Nanobody substitutions against ribonuclease VapC

Target, ribonuclease VapC from unclassified Gemmatimonadota: MGPRILVDTGAWLAVFHRRDQYHDPAAAELRRLRAARTPLVVTNLVLAELHLHLVHGLGPARAADHLETLKSDPLIEEVFADQDLQAAALADWIRRFDDQAFTFTDAVSFALMRARRIPAAFTFDRHFSVAGFRMVPAGRR

Starting nanobody, numbered sequentially along the chain: EVQLVESGGGLVQAGGSLRLSCVASGISSISDWMAWYRQPPGNERDWVATILDDITDYADSVKGRFTVSRDNAKNTLYLQMNSLEPEDTATYYCWDYDNIIWGQGTLVTVSS

Folding the sequences together gives this model.
């Protein structure tokens, strides 16, 4: 079993929206991760953000279908942001990197990645690299 | 106070080698989960290599040329860089996942 990969909101949005500027690399990366049977991790905060965006972009019925698919996928572990993760997010990320506009959702993801020793995230958000985590797919330049 | 200080950067011809060091101070032992990143001029910081305990992993662009290693007795992380290319020109940073701190960086310039 390979190392786990955290998936952020923007990566899921890129996968589900064909017109997203990152759709093609996101779809390719998801296929690669699934072919390798890489365990994926999401937080409940990411799923909440994702659902909000999908409701506005696709409508409530299709948004619910996507959420149910993700929640039922055996490759995807949903982790609930408990009080310890939230406290670490505030202390170790938001307050320590006070020159960065980290969202609470991102900071909880950073705290989770550190606690579970997850080295990389499927994301297009540069904040993950600033927070010291590898971004997949590999950068383009 | 916890600090990471990189050294060993400099100017080198293409095909050459350098060894970077990252010395940790202000902590009792170097973390078992550390990484090297690099920031090419005018570009974003990119992942280079990670070490967790004895398991190493590398970016595709450096596999087979770079080796990350650790000397616990010296509280030092190393990056051995062989067969250097002009595209390896960057400021190299070490990162400590456990202490959540970056080093200050060391500049590597590879000339053709």
């Amino acid at each position: 079993m390979g190392p786990r990969i955290l998936v952020d909101t923007g990566a899921w949005l890129a996968v589900f929206h064909r017109r997203d500027q990152y759709h093609d690399p996101a779809a390719a990366e998801l296929r690669r991760l699934r072919a390798a049977r890489t365990p994926l991790v999401v937080t409940n905060l990411v799923l909440a953000e994702l659902h909000l965006h999908l409701v506005h972009g696709l409508g409530p019925a299709r948004a619910a279908d996507h959420l149910e698919t993700l929640k039922s996928d055996p490759l995807i572990e949903e982790v609930f942001a408990d009080q310890d993760l939230q406290a670490a997010a505030l202390a170790d990320w938001i307050r320590r990197f006070d020159d960065q506009a980290f969202t609470f959702t991102d900071a909880v993801s950073f705290a989770l990645m550190r606690a579970r020793r997850i080295p990389a995230a499927f994301t297009f958000d540069r904040h993950f690299s600033v927070a010291g985590f590898r971004m997949v797919p590999a950068g383009r330049r | 106070e916890v600090q990471l200080v990189e050294s060993g950067g400099g100017l080198v011809q293409a095909g050459g080698s350098l060894r970077l060091s990252c010395v940790a101070s202000g902590i009792s032992s170097i973390s078992d989960w550390m990484a090297w990143y690099r920031q090419p001029p005018g570009n974003e910081r990119d992942w280079v290599a990670t070490i967790l305990d004895d398991i190493t992993d590398y970016a595709d662009s450096v596999k087979g040329r770079f080796t990350v290693s650790r000397d616990n007795a010296k509280n030092t992380l190393y990056l051995q860089m062989n067969s250097l290319e002009p595209e390896d020109t960057a400021t190299y940073y070490c990162w400590d996942y456990d202490n959540i701190i970056w080093g200050q960086g060391t500049l590597v310039t590879v000339s053709s």

Every structure and binding effect described here is predicted by computation, not measured.

1. Leu52→Asn + Ala59→Arg. In the binder's CDR2, Leu52 rests against target Arg117, while Ala59 has no stable contact. Annotation for this pair: predicted to enhance affinity. Asn52 hydrogen-bonds to Arg117, Arg59 grazes target Arg141, and binder Asp98 gains a salt bridge to Arg117. Polar partners may suit that loop arginine, though neither substitution is tested alone. This design becomes the parent sequence.

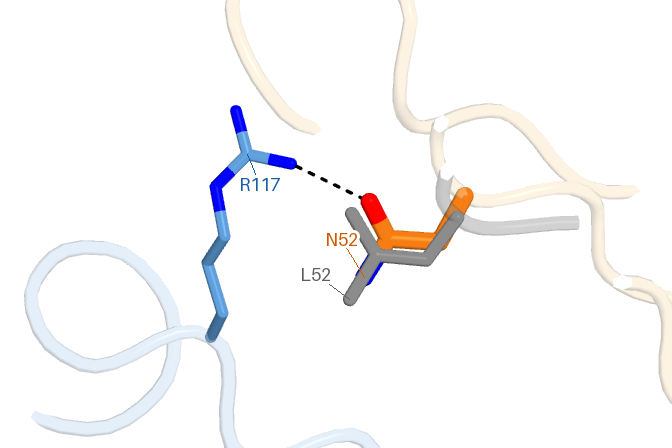
Leu52→Asn beside target Arg117, with the old side chain gray, the new one orange and the target blue. Here and below, any dashes link polar atoms that lie close in one sampled model; the description keeps to bonds found in a majority of the models.

2. Asn52→Tyr + Ile55→Glu + Arg59→Ala + Ile100→Leu. Asn52 hydrogen-bonds to target Arg117, Ile55 has no partner, and Arg59 grazes target Arg141. In CDR3, Ile100 nestles against target Asp92, Trp93, Arg96, Phe97 and Arg114. Provided these substitutions are present, the binder's hold is expected to loosen. Tyr52 touches Arg117 without the hydrogen bond, Leu100 loses Phe97, and Glu55 and Ala59 are unengaged. Either lost interaction may contribute. The parent sequence stays.

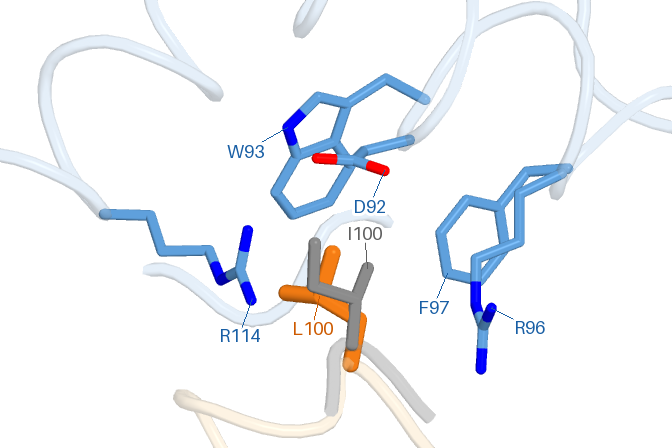
Ile100→Leu among target Asp92, Trp93, Arg96, Phe97 and Arg114.

3. Trp95→Asp + Tyr97→Glu + Asp98→Trp + Asn99→Tyr. In CDR3, Trp95 lies against target Trp93, Phe97, Ala131 and Gly132. Tyr97 touches target Phe133, and binder residues 97–99 make backbone hydrogen bonds to target Arg114 or Arg96. Note re this set: greatly weakens predicted affinity. No reliable binding geometry emerges. Putting acids where two aromatic rings cover a largely nonpolar surface is a plausible cause.

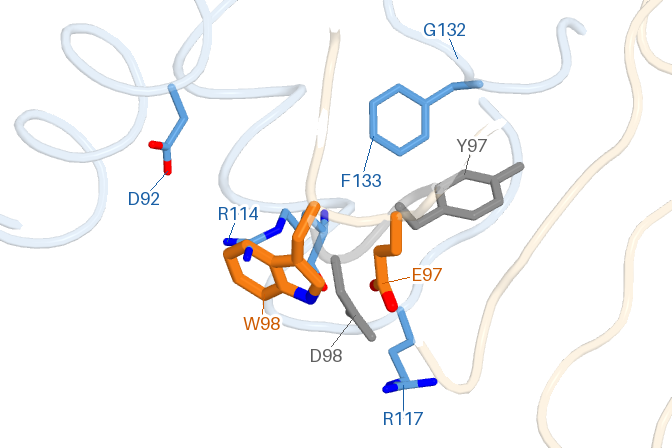
Asp98→Trp and Tyr97→Glu laid onto the earlier pose, near target Arg114, Arg117, Gly132 and Phe133.

4. Arg59→Ala + Ile100→Leu. Arg59 brushes target Arg141, and Ile100 sits against the target helix bearing Asp92, Trp93 and Arg96. Model output for this pair: impaired binding. Ala59 loses the slight contact, while Leu100 keeps all of isoleucine's partners, so the contacts explain little. The changes at 52 and 55 in design 2 are evidently not required for a decline.

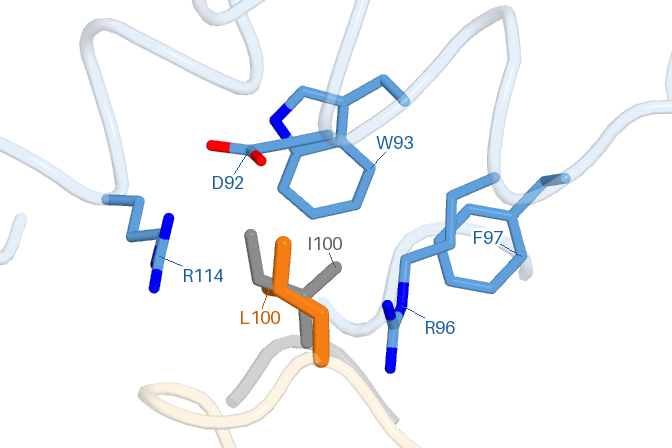
Ile100→Leu with target Asp92, Trp93, Arg96, Phe97 and Arg114.

5. Asn52→Leu + Ile55→Asp + Asp98→Tyr + Ile100→Ala. Asn52 and Asp98 engage target Arg117, Ile55 is free, and Ile100 spans target residues from Asp92 to Arg114. If we introduce these substitutions, we see much tighter predicted binding. The pose shifts. Ala100 keeps only Asp92 and a backbone hydrogen bond to target Arg96, Leu52 meets target Pro119, Tyr98 skims Arg114, and Asp55 remains free. Binder Trp33 and Tyr37 now reach target Phe133 and Phe97, respectively. A smaller residue 100 may let these rings settle together. This design becomes the parent sequence.

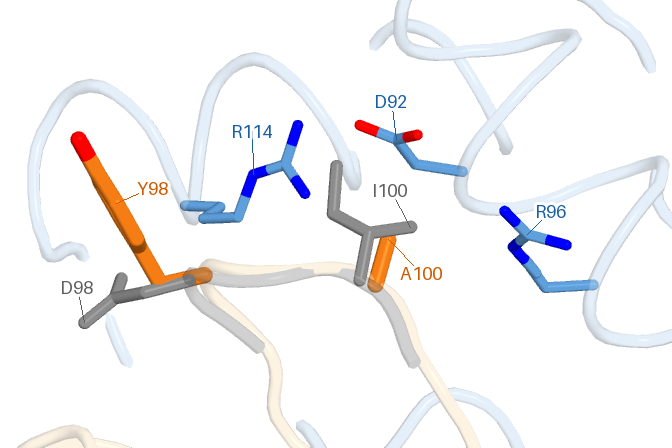
Ile100→Ala and Asp98→Tyr near target Asp92, Arg96 and Arg114, with the old binder laid onto the new pose.

6. Trp33→Tyr + Leu52→His + Asp57→Ser + Trp95→Phe. In CDR1, Trp33 contacts target Arg114, Arg117, Pro119 and Phe133. Leu52 meets Pro119, Asp57 grazes target Arg134, and Trp95 covers target Trp93, Arg96 and Phe97. Binding is computed for this set, which hurts it severely. The binder cannot be placed with confidence. Smaller rings may fail to fill the space the tryptophans occupy.

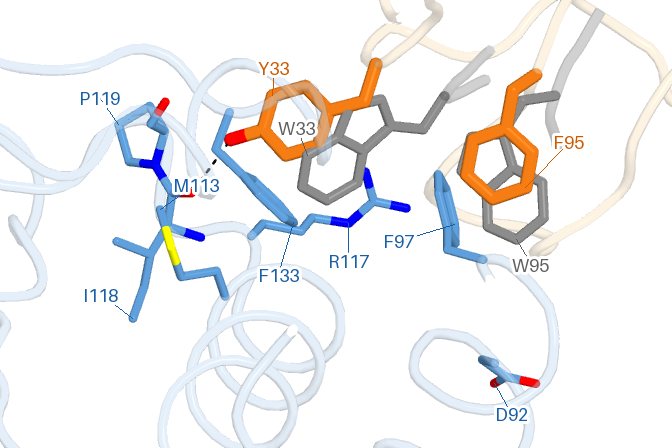
Trp33→Tyr and Trp95→Phe with target Phe97, Arg117, Pro119 and Phe133.

7. Tyr97→Val + Tyr98→Trp. Tyr97 lies against target Trp93, Gly132 and Phe133 and hydrogen-bonds to the Gly132 backbone, while Tyr98 skims target Arg114. Annotation for this pair: predicted to reduce affinity. Both new residues contact Arg114, and position 97 keeps its backbone bond there, but its other partners are gone. Binder Trp33 also loses target Pro119. Removing the Tyr97 ring and hydroxyl is the likelier cost.

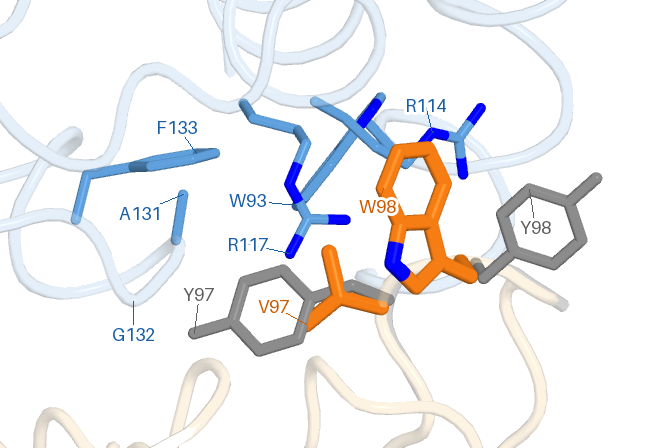
Tyr97→Val and Tyr98→Trp with target Trp93, Arg114, Gly132 and Phe133.

8. Asp32→Trp + Trp95→Lys. Asp32 in CDR1 forms a salt bridge with target Arg117, and Trp95 covers target Trp93, Arg96 and Phe97. Provided both substitutions are present, the modelled hold loosens sharply. No dependable complex results. Lysine probably suits aromatic rings beside an arginine poorly, and Trp32 cannot replace the salt bridge.

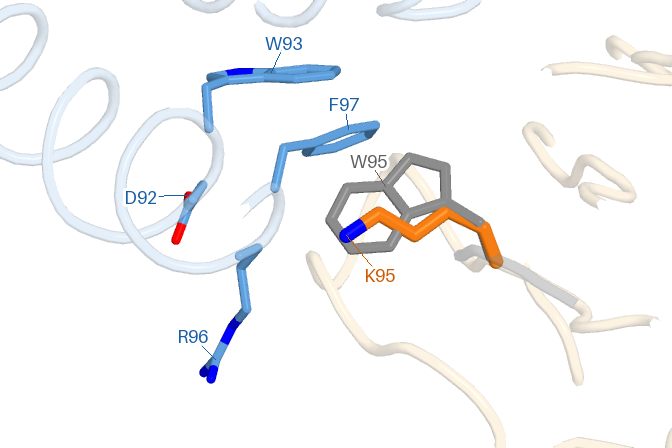
Trp95→Lys laid onto the earlier pose, with target Asp92, Trp93, Arg96 and Phe97.

9. Asp55→Ser + Arg59→Ala + Tyr98→Asp + Ala100→Ile. Asp55 and Arg59 have no lasting contacts, Tyr98 skims target Arg114, and Ala100 meets target Asp92 and Arg96. Note re this set: strongly weakens predicted affinity. Ser55 and Ala59 are unengaged, Asp98 bonds to Arg114 through its backbone, and Ile100 recovers its broad contacts. However, the pose shifts, separating binder Asp32, Trp33 and Tyr37 from target Arg117, Phe133 and Phe97, respectively. The local gains seem to cost more elsewhere.

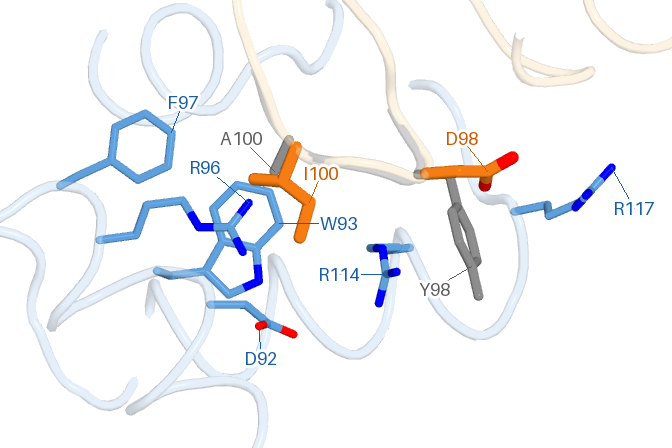
Ala100→Ile and Tyr98→Asp near target Trp93, Phe97 and Arg114, with the old binder laid onto the new pose.

10. Tyr98→Asp + Ala100→Leu. Tyr98 lightly contacts target Arg114, and Ala100 sits by target Asp92 and Arg96. Model output for this pair: severely impaired binding. Asp98 and Leu100 make the contacts seen at those positions in design 9, and the pose shifts with the same losses. Changing 98 and 100 is therefore enough, perhaps because bulk at 100 props the binder in a poorer position.

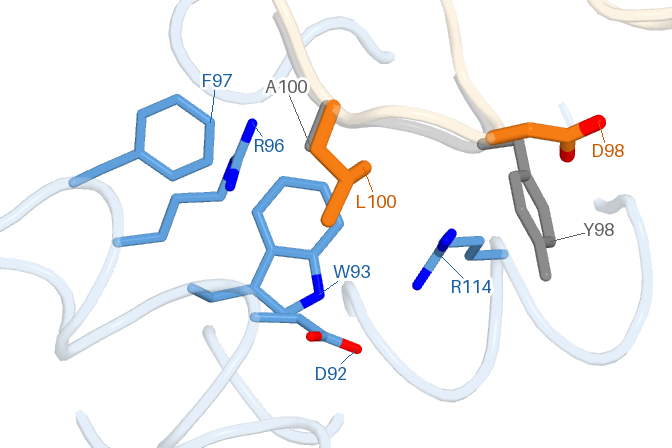
Ala100→Leu and Tyr98→Asp near target Asp92, Phe97 and Arg114, with the old binder laid onto the new pose.

11. Asp32→Tyr + Leu52→Ile + Ala100→Met. The original residues contact target Arg117, Pro119 and Asp92, respectively. If we introduce these substitutions, we see far looser predicted binding. The binder's placement is uncertain. Lost charge at 32 and crowding at 100 are both plausible causes.

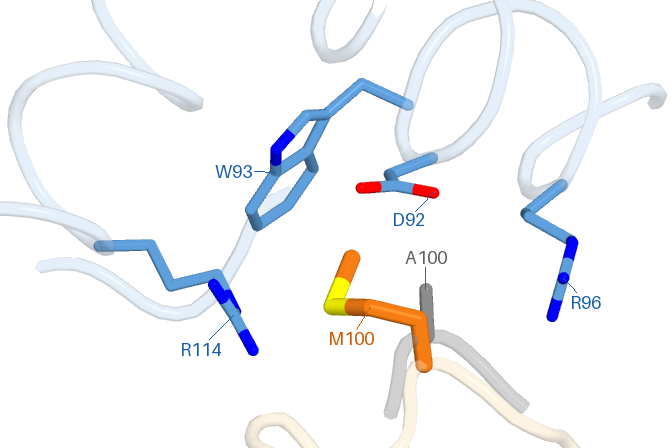
Ala100→Met with target Asp92, Trp93, Arg96 and Arg114.

12. Asp32→Glu + Met34→Leu + Asn99→Lys. Asp32 pairs with target Arg117, while Met34 and Asn99 have no consistent target partner. Binding is computed for this set, which helps it. Glu32 keeps the salt bridge, and Leu34 and Lys99 remain unengaged. The longer acid may reach Arg117 more comfortably, but these contacts do not establish the cause. This design becomes the parent sequence.

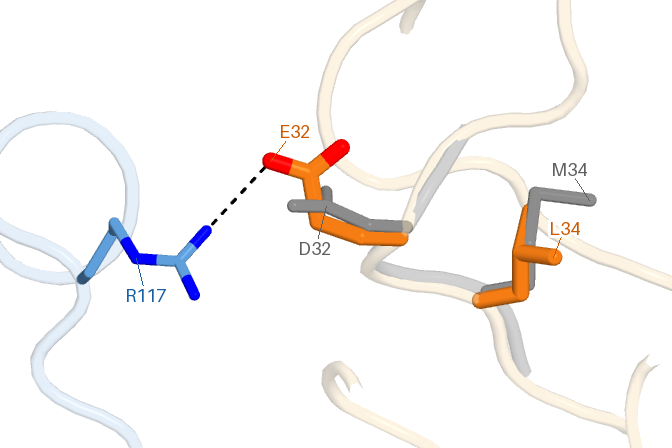
Asp32→Glu and Met34→Leu with target Arg117.

13. Glu32→Asp + Leu52→Gly + Asp57→Asn + Tyr97→Asn. Glu32 and Asp57 form salt bridges with target Arg117 and Arg141, respectively. Leu52 meets target Pro119, and Tyr97 lies against target Trp93, Gly132 and Phe133. Annotation for this set: predicted to reduce affinity greatly. The binder adopts a different pose, with Asp32 and Gly52 disengaged. Asn57 reaches target Arg126, Ser129 and Val130, while Asn97 keeps only a hydrogen bond to Gly132. Losing the leucine and tyrosine surfaces may unseat the binder.

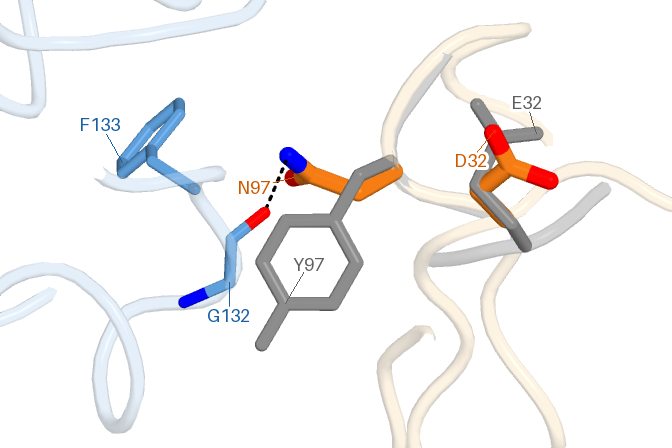
Tyr97→Asn and Glu32→Asp with target Gly132 and Phe133, the old binder laid onto the new pose.

14. Tyr98→Trp + Ala100→Arg. Tyr98 now rests on target Arg114 and hydrogen-bonds to target Arg117, while Ala100 adjoins target Asp92 and Arg96. Provided this pair is present, the hold is expected to loosen drastically. No trustworthy pose is found. Trp98 still permits a pose in design 7, so suspicion falls on Arg100, a long cation near target arginines.

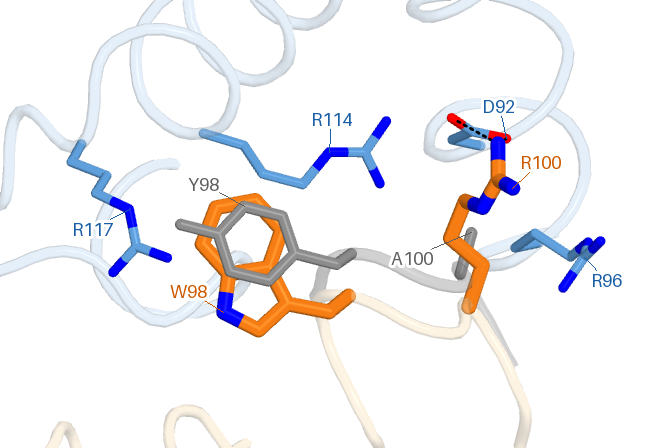
Ala100→Arg and Tyr98→Trp with target Asp92, Arg96, Arg114 and Arg117.

15. Leu52→Trp + Asp57→Pro + Tyr97→Val + Tyr98→Leu. Leu52 meets target Pro119, Asp57 pairs with target Arg141, and the tyrosines hydrogen-bond to target Gly132 and Arg117. Note re this set: greatly weakens predicted affinity. Trp52, Val97 and Leu98 all touch the target, but Pro57 does not, and those polar links vanish. Binder Asp53 also loses Arg117, and binder Trp47 and Asp60 lose Arg141. Nonpolar contact apparently cannot compensate.

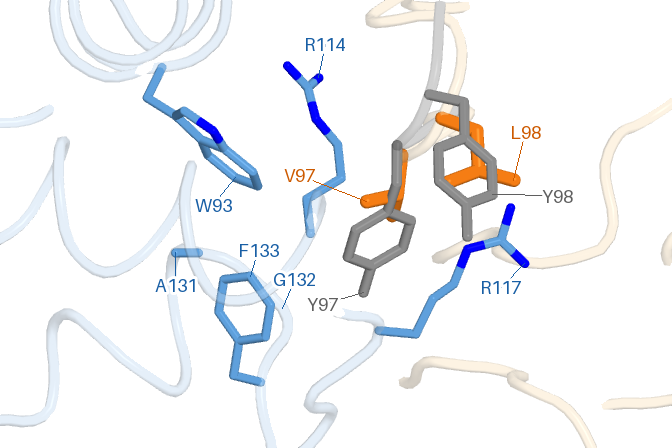
Tyr97→Val and Tyr98→Leu with target Trp93, Arg114, Arg117 and Gly132.

16. Asp53→Gly + Asp57→Tyr + Tyr98→Asn + Ala100→Leu. Asp53 and Tyr98 engage target Arg117, Asp57 pairs with target Arg141, and Ala100 touches target Asp92. Model output for this set: heavily impaired binding. No clear docking arrangement remains. Removing two salt-bridging acids probably compounds the added bulk at 100.

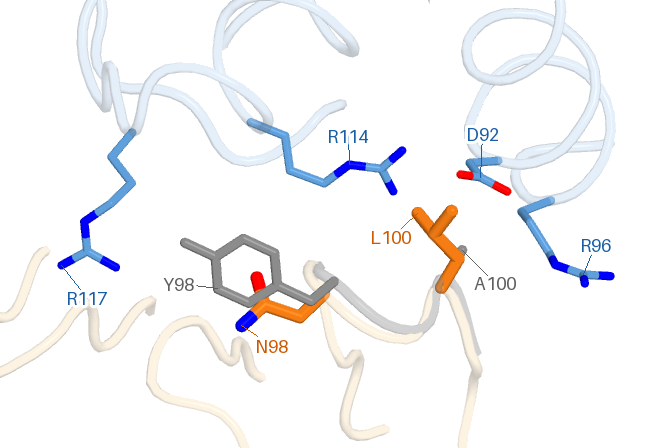
Ala100→Leu and Tyr98→Asn laid onto the earlier pose, with target Asp92, Arg96, Arg114 and Arg117.

17. Glu32→Asp + Arg59→Ala + Ala100→Ile. Glu32 pairs with target Arg117, Arg59 brushes target Arg141, and Ala100 meets target Asp92 and Arg96. If we introduce these substitutions, we see much looser predicted binding. The binder has no convincing placement, although Tyr98 is retained. Since Asp32 is tolerated in design 5 and Arg59 is peripheral, Ile100 is the likeliest cause.

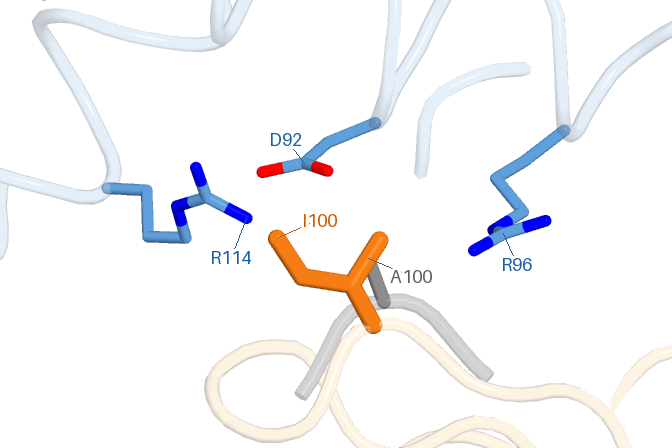
Ala100→Ile laid onto the earlier pose, with target Asp92, Arg96 and Arg114.

The best overall is design 12, which has a confidently modelled interface and is predicted to bind far better than the starting nanobody. It carries Asp32→Glu + Met34→Leu + Ile55→Asp + Ala59→Arg + Asp98→Tyr + Asn99→Lys + Ile100→Ala.

Final sequence: EVQLVESGGGLVQAGGSLRLSCVASGISSISEWLAWYRQPPGNERDWVATILDDDTDYRDSVKGRFTVSRDNAKNTLYLQMNSLEPEDTATYYCWDYYKAIWGQGTLVTVSS

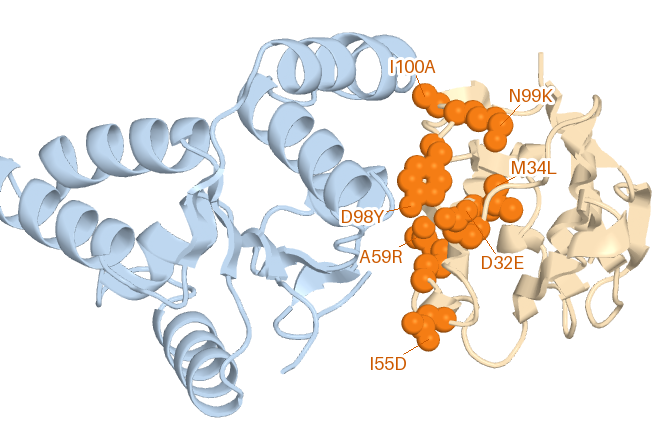
The final complex, with the target pale blue, the binder pale orange and side chains that differ from the start as orange spheres.

Against this target, the predictions favor an aromatic core of binder Trp33, Tyr37, Trp95 and Tyr97 over target Trp93, Phe97, Pro119, Gly132 and Phe133. They favor a small alanine at binder position 100, which keeps the backbone bond to target Arg96, together with tyrosine at 98 beside target Arg114 and Arg117. Around that core, acids suit the target's loop arginines: binder Glu32 and Asp53 for Arg117, and binder Asp57 for Arg141. Binder Leu52 supplies a nonpolar partner for target Pro119.

The predictions disfavor replacing the core aromatics, removing those acids or enlarging residue 100, even when the larger side chain touches more of the target. Because every design combines substitutions, each preference for a single position remains an inference.